Student: How does a small protein grip a surface where greasy side chains lie among charged ones? That is the problem at this site on the DUF7341 domain-containing protein of Leifsonia xyli subsp. xyli.

The target's sequence: MTDTDPLLAAVETLTKPVVGIAQKNEKTGRWERVHEVRQDPLLTQMREAVWPSGESNDGSALSASERMPLDSHMLIEYAKIATQITSWAATAGVKPSRNPITDLNTWYRAVHRDRDFDPGWAIRQLNGWAHHMRRLLAKPKSFIIEAACPICGTTQWGDRIHGGGMYPIKIEYVLDEDGRTPKDLSALCQFCKTVWDGRDSVMELHDELTEKGSLST

The starting binder, a 63-residue minibinder: MRKKLSEDGQYILFLRIAYAYKASKKLNPEEIKEIKKDFTDEDLRDVFEKIEKNPELKKQVFQ

Modelled complex:
Amino acid sequence: MTDTDPLLAAVETLTKPVVGIAQKNEKTGRWERVHEVRQDPLLTQMREAVWPSGESNDGSALSASERMPLDSHMLIEYAKIATQITSWAATAGVKPSRNPITDLNTWYRAVHRDRDFDPGWAIRQLNGWAHHMRRLLAKPKSFIIEAACPICGTTQWGDRIHGGGMYPIKIEYVLDEDGRTPKDLSALCQFCKTVWDGRDSVMELHDELTEKGSLST
Amino acid sequence: MRKKLSEDGQYILFLRIAYAYKASKKLNPEEIKEIKKDFTDEDLRDVFEKIEKNPELKKQVFQ
């Protein structure tokens, strides 16, 4: 019997950014989840936002005296999460390292074999941390579209804590400083985690949803 | 004199109008206030003008 491991999936949300990309199958006309788009892990992205590795000099006279302002809010939030990961590892009998990704992976290996371990609370915490980090890193604007996800079919998503009962797909974008050239336009199904990446994919999704919604009544 | 919203910005504003209108069948004052946090009255007028001049976009938003 092949089991899906939702605890591992939650851990990997923080340690390995594995994302399904929506593409339209030319032969069937249906959306499919293809390709995993890989980015740096969220925990790595947060660490880089707090301590950008690009601060090192290339020999320029501007280097030592022009440091980037440290975002103290990002530092505090990263430290809270990293401290909890260290605590989880220690509670599971694992020697903590200074690398939260290593500690979280080692913690997972220690607890997933324990039949008495109930992963529900941990999954909720891990997913909450991932959501929090994405908001801090991208600071995107977002809004919900009132449509079922064409890949997973879900029409409602959420739990009591996160305002359950809302439609699953949200549009996200990031405003630049002047608000005139927004970027990173995407749509995300919050239930199946499929991403329509970029303006062209979002446009095609929108056109399909409006046409099918009109015709399917 | 303000910079014009980019084409991507106009599309995002269009989407926001279209789905806000679909949700409530009109753009009520609360929704307009949220939109105006990021977009100007001129941005709104420009996008509404494009919608009104394009019958397909008009159908998407108002039906």

Tutor: It has to cover nonpolar groups without stranding charges away from water. The binder's first helix lies across the target's Phe143, Ile145, Tyr173, Leu185 and Met203, with His206 and Arg199 alongside. Residues numbered up to 63 are the binder's, and all higher ones are the target's. Every structure and binding outcome here is calculated, not measured.

Student: What happens with L5F/Y19R/F39L? Leu5 rests on the target's Arg180, Tyr19 lies against Ile145 and hydrogen-bonds to His206, and Phe39 grazes Tyr173 and Arg180.

Tutor: Predicted binding is greatly reduced, and the model finds no reliable placement for the binder. Trading Tyr19's ring for a flexible cation beside nonpolar Ile145 is a plausible cause, though three substitutions share the blame.

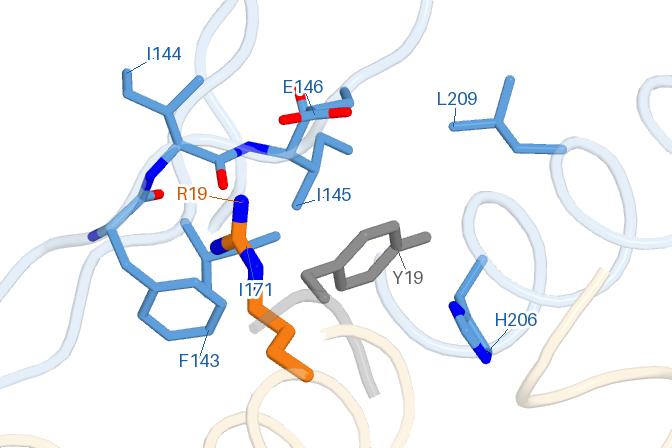
Y19R near the target's Ile145 and His206, with the old side chain gray, the new one orange and target residues blue. Each close-up shows one of several predicted models, with close polar atoms joined by dashes; some don't hold up in repeat predictions, and the text doesn't count them.

Student: And I12K/F39Y, again from the start? Ile12 sits among Tyr173, Pro182 and Leu185, while Phe39 makes only its light contacts.

Tutor: The calculation strongly disfavors it and leaves the binding geometry uncertain. Lysine probably brings a charge into a nonpolar pocket, at the cost of shedding water. The hydroxyl added at 39 could also contribute.

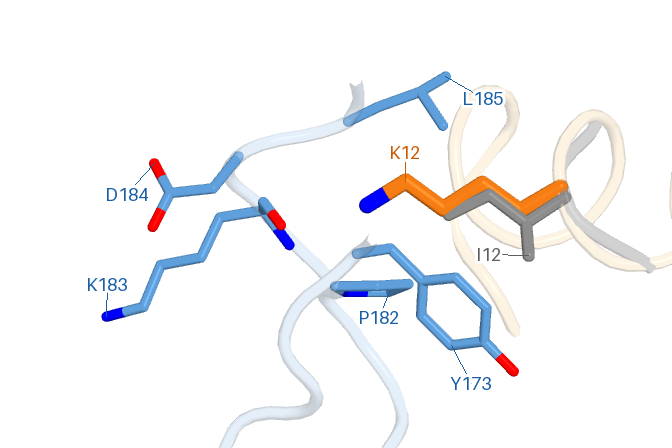
I12K among the target's Tyr173, Pro182 and Leu185.

Student: In F14L/D43N/Q60E, Phe14 lies against His206, Asp43 forms a salt bridge with Arg180, and Gln60 hydrogen-bonds to His206. How does that candidate fare?

Tutor: Predicted binding is reduced, with no dependable complex to inspect. It removes a ring, a charge and a hydrogen-bond donor together, so disturbing His206's neighbors is only one possible explanation.

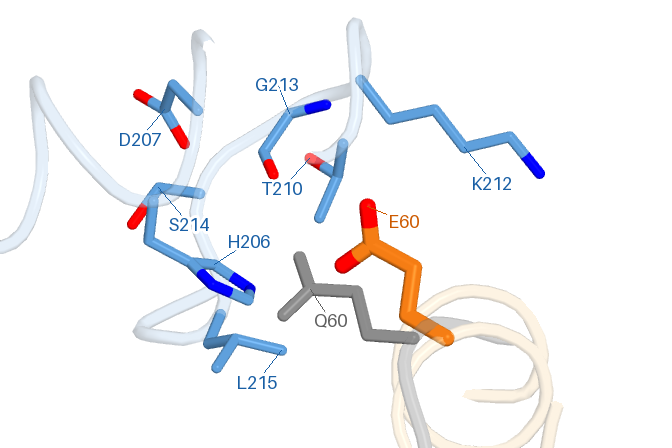
Q60E beside the target's His206, Asp207 and Thr210.

Student: What about Y11F/K22R/N28T? Tyr11 contacts Leu185, Arg199 and Met203; Lys22 and Asn28 have no lasting partner on the target.

Tutor: Predicted binding is improved, making this the best design so far. Phe11 keeps those neighbors and adds Val202, Arg22 brushes Glu146 and Leu209, and Thr28 stays clear. The binder's Asp38 gains a hydrogen bond to Tyr173, while its opening loop loses contacts with Arg180. Dropping a hydroxyl may suit the largely nonpolar surroundings of position 11, but that effect isn't isolated.

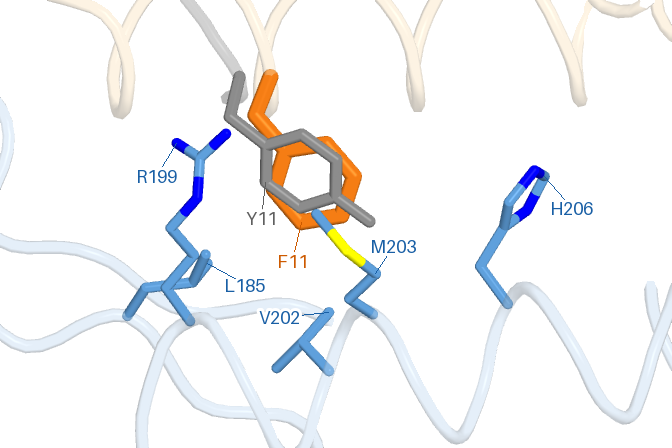
Y11F against the target's Leu185, Arg199, Val202 and Met203.

Student: Building on that, what does E7K do? Glu7 has a backbone hydrogen bond to Arg199.

Tutor: It is disfavored by the calculation. Lys7 only skims Arg199. Reversing the charge next to an arginine likely turns attraction into repulsion, and Glu7 stays.

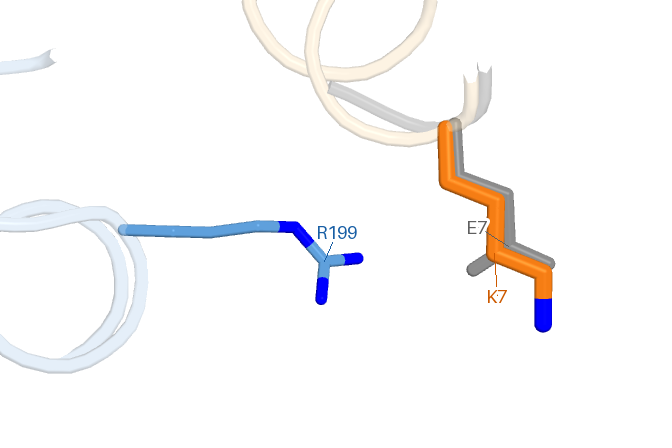
E7K next to the target's Arg199.

Student: Then there is F11V/S24H. Phe11 touches Leu185, Arg199, Val202 and Met203, and Ser24 has no regular contact.

Tutor: The calculation favors this pair, and it becomes the best design so far. Val11 retains all those neighbors but Val202, and His24 just reaches Glu146. Nearby, Ser6 hydrogen-bonds to Pro182's backbone, Glu7 leans on Arg199 and Asp8 meets Lys183, although Asp43 loses its salt bridge to Arg180. A smaller nonpolar residue may let this end of the helix settle closer, but His24 could share the credit.

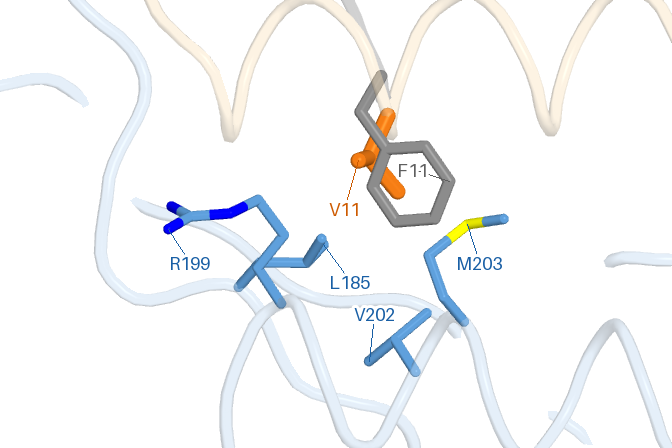
F11V beside the target's Leu185, Arg199, Val202 and Met203.

Student: In that design Lys3 has a salt bridge with Asp178 and a hydrogen bond to Thr181. What does K3I do?

Tutor: Predicted binding is essentially unchanged, so Lys3 is retained. Ile3 makes no lasting contact. Polar links from a terminal loop may be worth little because water competes for both partners.

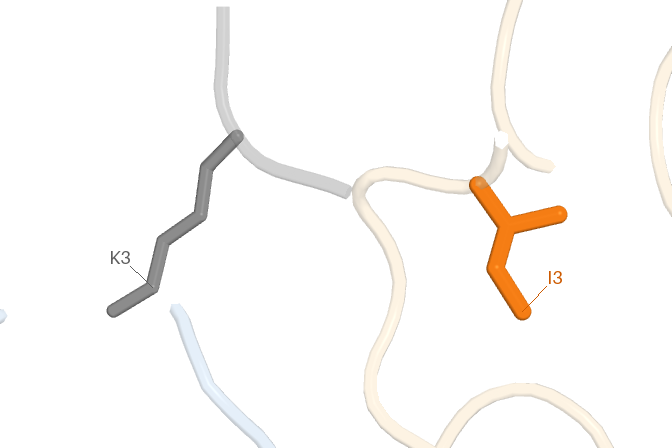
K3I, with no target residue close enough to be drawn.

Student: How about F14I/L15M? Phe14 lies on Met203 and His206, and Leu15 fits against Phe143, Ile171 and His206.

Tutor: Predicted binding is sharply reduced, and no trustworthy arrangement emerges. Both replacements are nonpolar, which suggests that shape matters here: isoleucine lacks the flat ring, and methionine lacks leucine's branching.

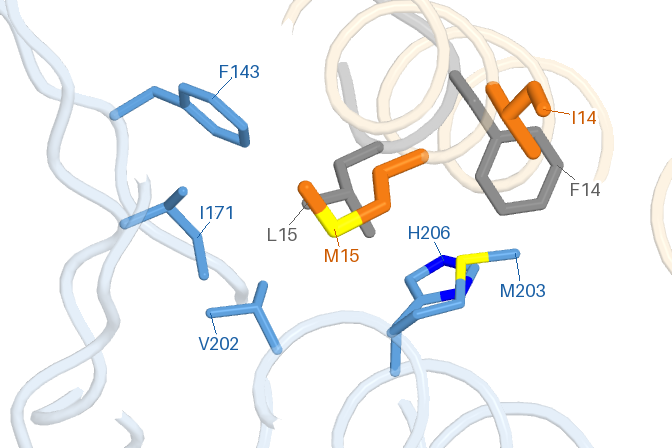
F14I/L15M near the target's Phe143, Ile171, Met203 and His206.

Student: Take D8N/R16I/D38E. Asp8 pairs with Arg199, hydrogen-bonds to the backbone of Asp184 and Leu185, and touches Lys183. Arg16 lies on Phe143. Asp38 pairs with Lys141 and hydrogen-bonds to Tyr173.

Tutor: This candidate is heavily disfavored by the calculation, which cannot place it with confidence. Asparagine has aspartate's size but not its charge, so it would forfeit the salt bridge to Arg199. Shortening residue 16 or lengthening residue 38 might hurt as well.

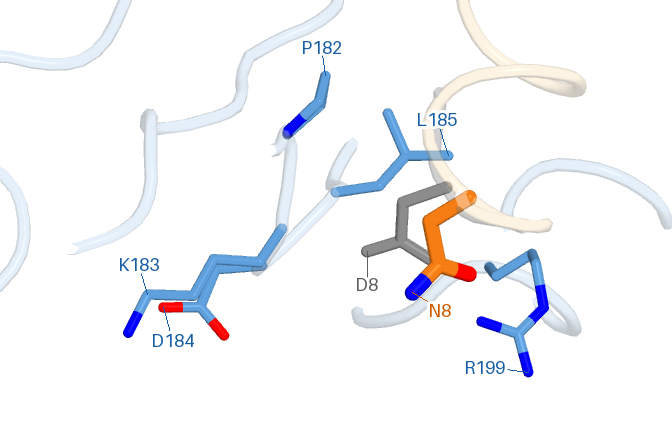
D8N beside the target's Asp184, Leu185 and Arg199.

Student: And L15M/D38A? Leu15 again starts against Phe143, Ile171 and His206, and Asp38 with Lys141 and Tyr173.

Tutor: Here predicted binding is reduced. Met15 keeps Phe143 and His206 but exchanges Ile171 for Val202. Ala38 loses both the salt bridge and the hydrogen bond, merely grazing Tyr173, Leu175 and Arg180. Asp8 and Val11 pick up packing against Arg199 and Val202, respectively, evidently not enough to compensate. Either substitution could be responsible.

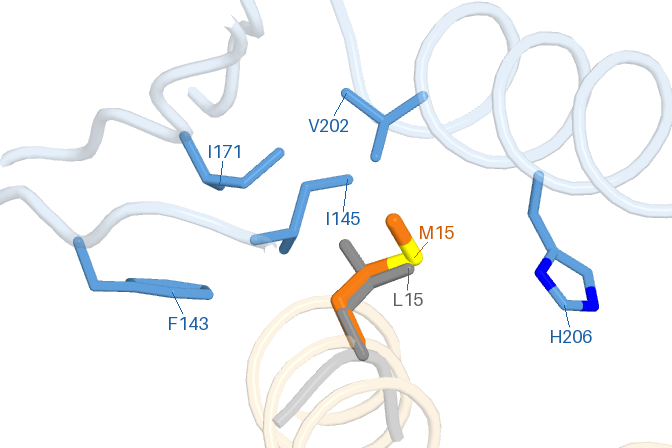
L15M among the target's Phe143, Ile171, Val202 and His206.

Student: What of Y19N/R22L? Tyr19 now covers Ile145, His206 and Leu209 and hydrogen-bonds to His206, while Arg22 brushes Glu146, Ala147 and Leu209.

Tutor: The result is a large reduction in predicted binding. Asn19 still touches Ile145 and hydrogen-bonds to the backbone of Ile144 and Glu146, and Leu22 finds Leu215. But position 19 no longer reaches His206 or Leu209. The new hydrogen bonds probably cannot replace a ring spanning the target's strand and helix, though losing Arg22 may count too.

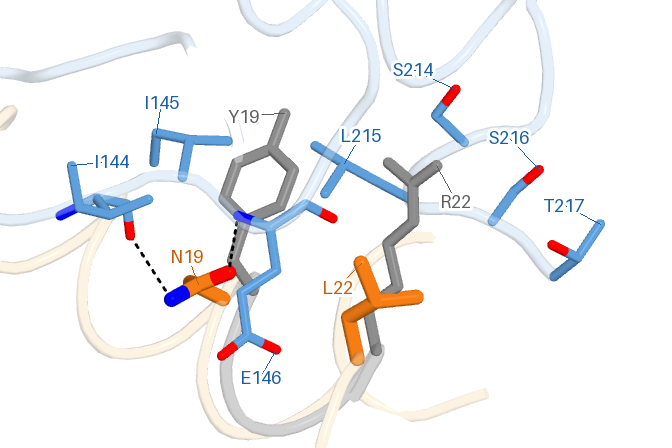
Y19N/R22L near the target's Ile144, Ile145, Glu146 and Leu215.

Student: What does D8W do alone? Asp8 is the residue linking Arg199 to the backbone of Asp184 and Leu185.

Tutor: It is strongly disfavored by the calculation, with no convincing bound structure. As a single substitution, it shows that this position matters to the prediction. Tryptophan is bulky and uncharged, and the spot appears to need a compact anion that accepts backbone hydrogen bonds.

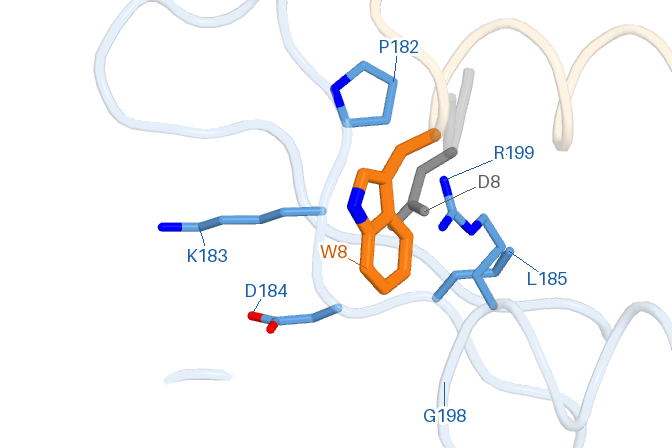
D8W by the target's Lys183, Asp184, Leu185 and Arg199.

Student: And D8N/Y19H/T40N? Asp8 holds that same network, Tyr19 spans Ile145, His206 and Leu209, and Thr40 grazes Arg180.

Tutor: Predicted binding is much reduced, and the binder's position is unresolved. Asn8 again lacks the charge, and histidine is shorter and more polar than tyrosine. Both fit the earlier pattern, although this candidate cannot separate them.

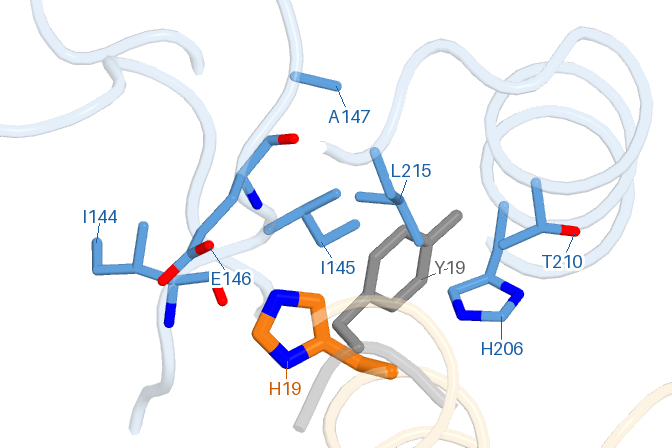
Y19H near the target's Ile145, Glu146 and His206.

Student: How does E31N/Q63G compare? Neither Glu31 nor Gln63 regularly touches the target.

Tutor: Predicted binding is about the same, and neither is carried forward. Asn31 and Gly63 also stay off the target, presumably leaving the interface undisturbed.

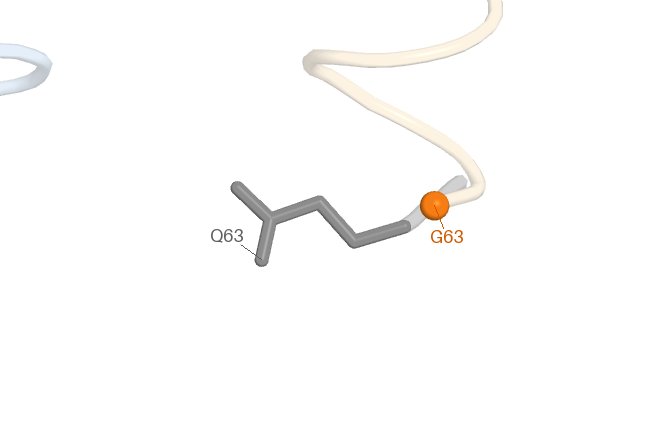
Q63G, with no target residue near enough to appear.

Student: Consider D8Q/I12M/L15R. Asp8 has its links to Arg199 and the loop backbone, Ile12 contacts Phe143, Tyr173, Pro182 and Leu185, and Leu15 meets Phe143, Ile171 and His206.

Tutor: The calculation disfavors it by a wide margin and gives no credible complex. Glutamine removes the charge at 8, methionine changes the shape at 12, and arginine brings a charge to the nonpolar patch at 15. Any of these might be enough.

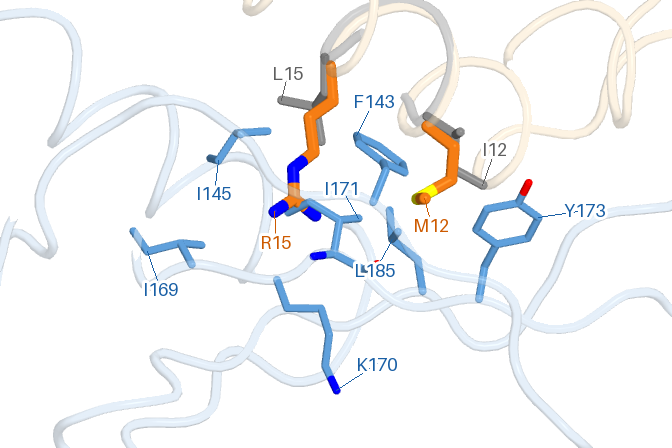
I12M/L15R among the target's Phe143, Ile171, Tyr173 and Leu185.

Student: What about A18V? Ala18 only just reaches His206.

Tutor: This substitution improves predicted binding and gives the best design so far. Val18 rests properly against His206, and farther along, Arg22 hydrogen-bonds to Thr210 and His24 to Glu146. The two extra methyl groups probably fill a gap and steady this end of the helix.

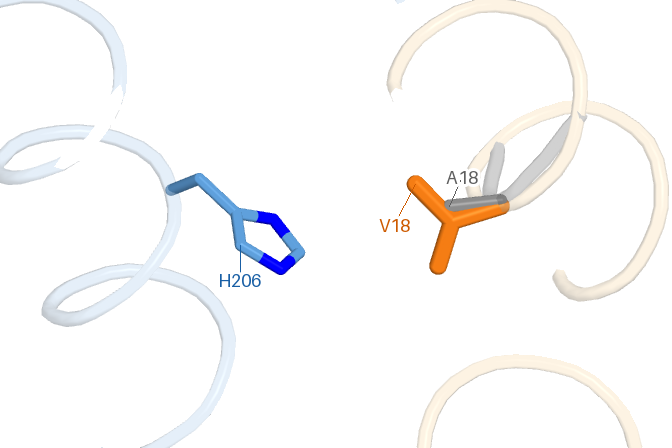
A18V against the target's His206.

Student: With Val18 in place, what does G9Q do? Gly9 only just reaches Pro182.

Tutor: Predicted binding is greatly reduced. Gln9 does press on Pro182, but Lys3 loses its hydrogen bond to Thr181, Ser6 loses its bond to Pro182's backbone, and Asp8 parts from Lys183. The side chain likely wedges the target's loop away. A light contact can mean spare room, as it seems to at 18, or a close approach that needs glycine.

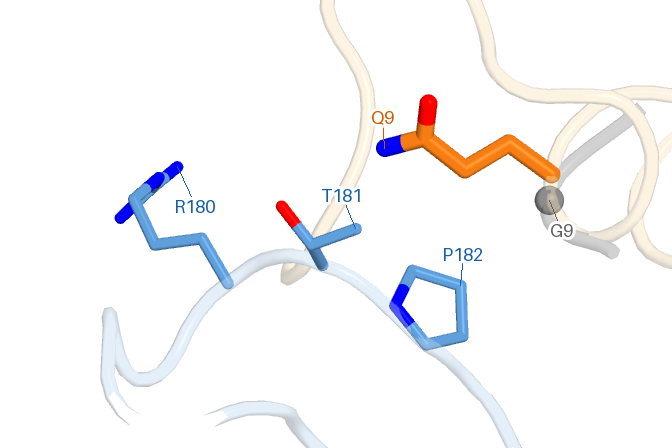
G9Q beside the target's Arg180, Thr181 and Pro182.

Student: Which design is best overall?

Tutor: The one from the A18V step, carrying Y11V/A18V/K22R/S24H/N28T. Its predicted binding is greatly improved over the start, and its interface is modelled with confidence.

Its sequence: MRKKLSEDGQVILFLRIVYAYRAHKKLTPEEIKEIKKDFTDEDLRDVFEKIEKNPELKKQVFQ

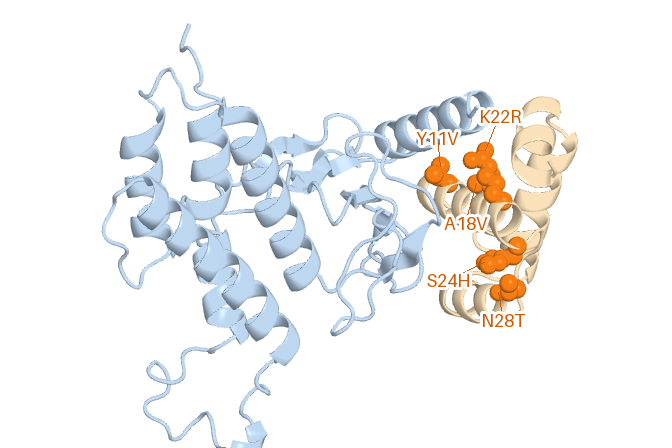
The final complex, with the target pale blue, the binder pale orange and side chains that differ from the start as orange spheres.

Student: So what does this target want from a binder?

Tutor: The predictions favor an interface carried by the first helix. At one end they favor acids, Glu7 and Asp8, facing the target's Arg199, with Asp8 also accepting hydrogen bonds from the loop backbone and Gly9 leaving room for Pro182. In the middle they favor branched nonpolar residues at 11, 12 and 15, covering Met203, Leu185, Tyr173, Phe143 and Ile171. Around His206 they favor Val18 and the rings of Phe14 and Tyr19. At the edges, Arg22, His24 and Asp38 supply polar partners for Thr210, Glu146 and Lys141.

The evidence is most direct for positions 7, 8, 9 and 18, each changed alone, while Lys3 appears dispensable; the other preferences are inferred from combinations. The predictions argue against a positive charge at 7, bulk at 8 or 9, neutralizing Asp8, putting charges into the nonpolar center, and giving up the rings at 14 and 19.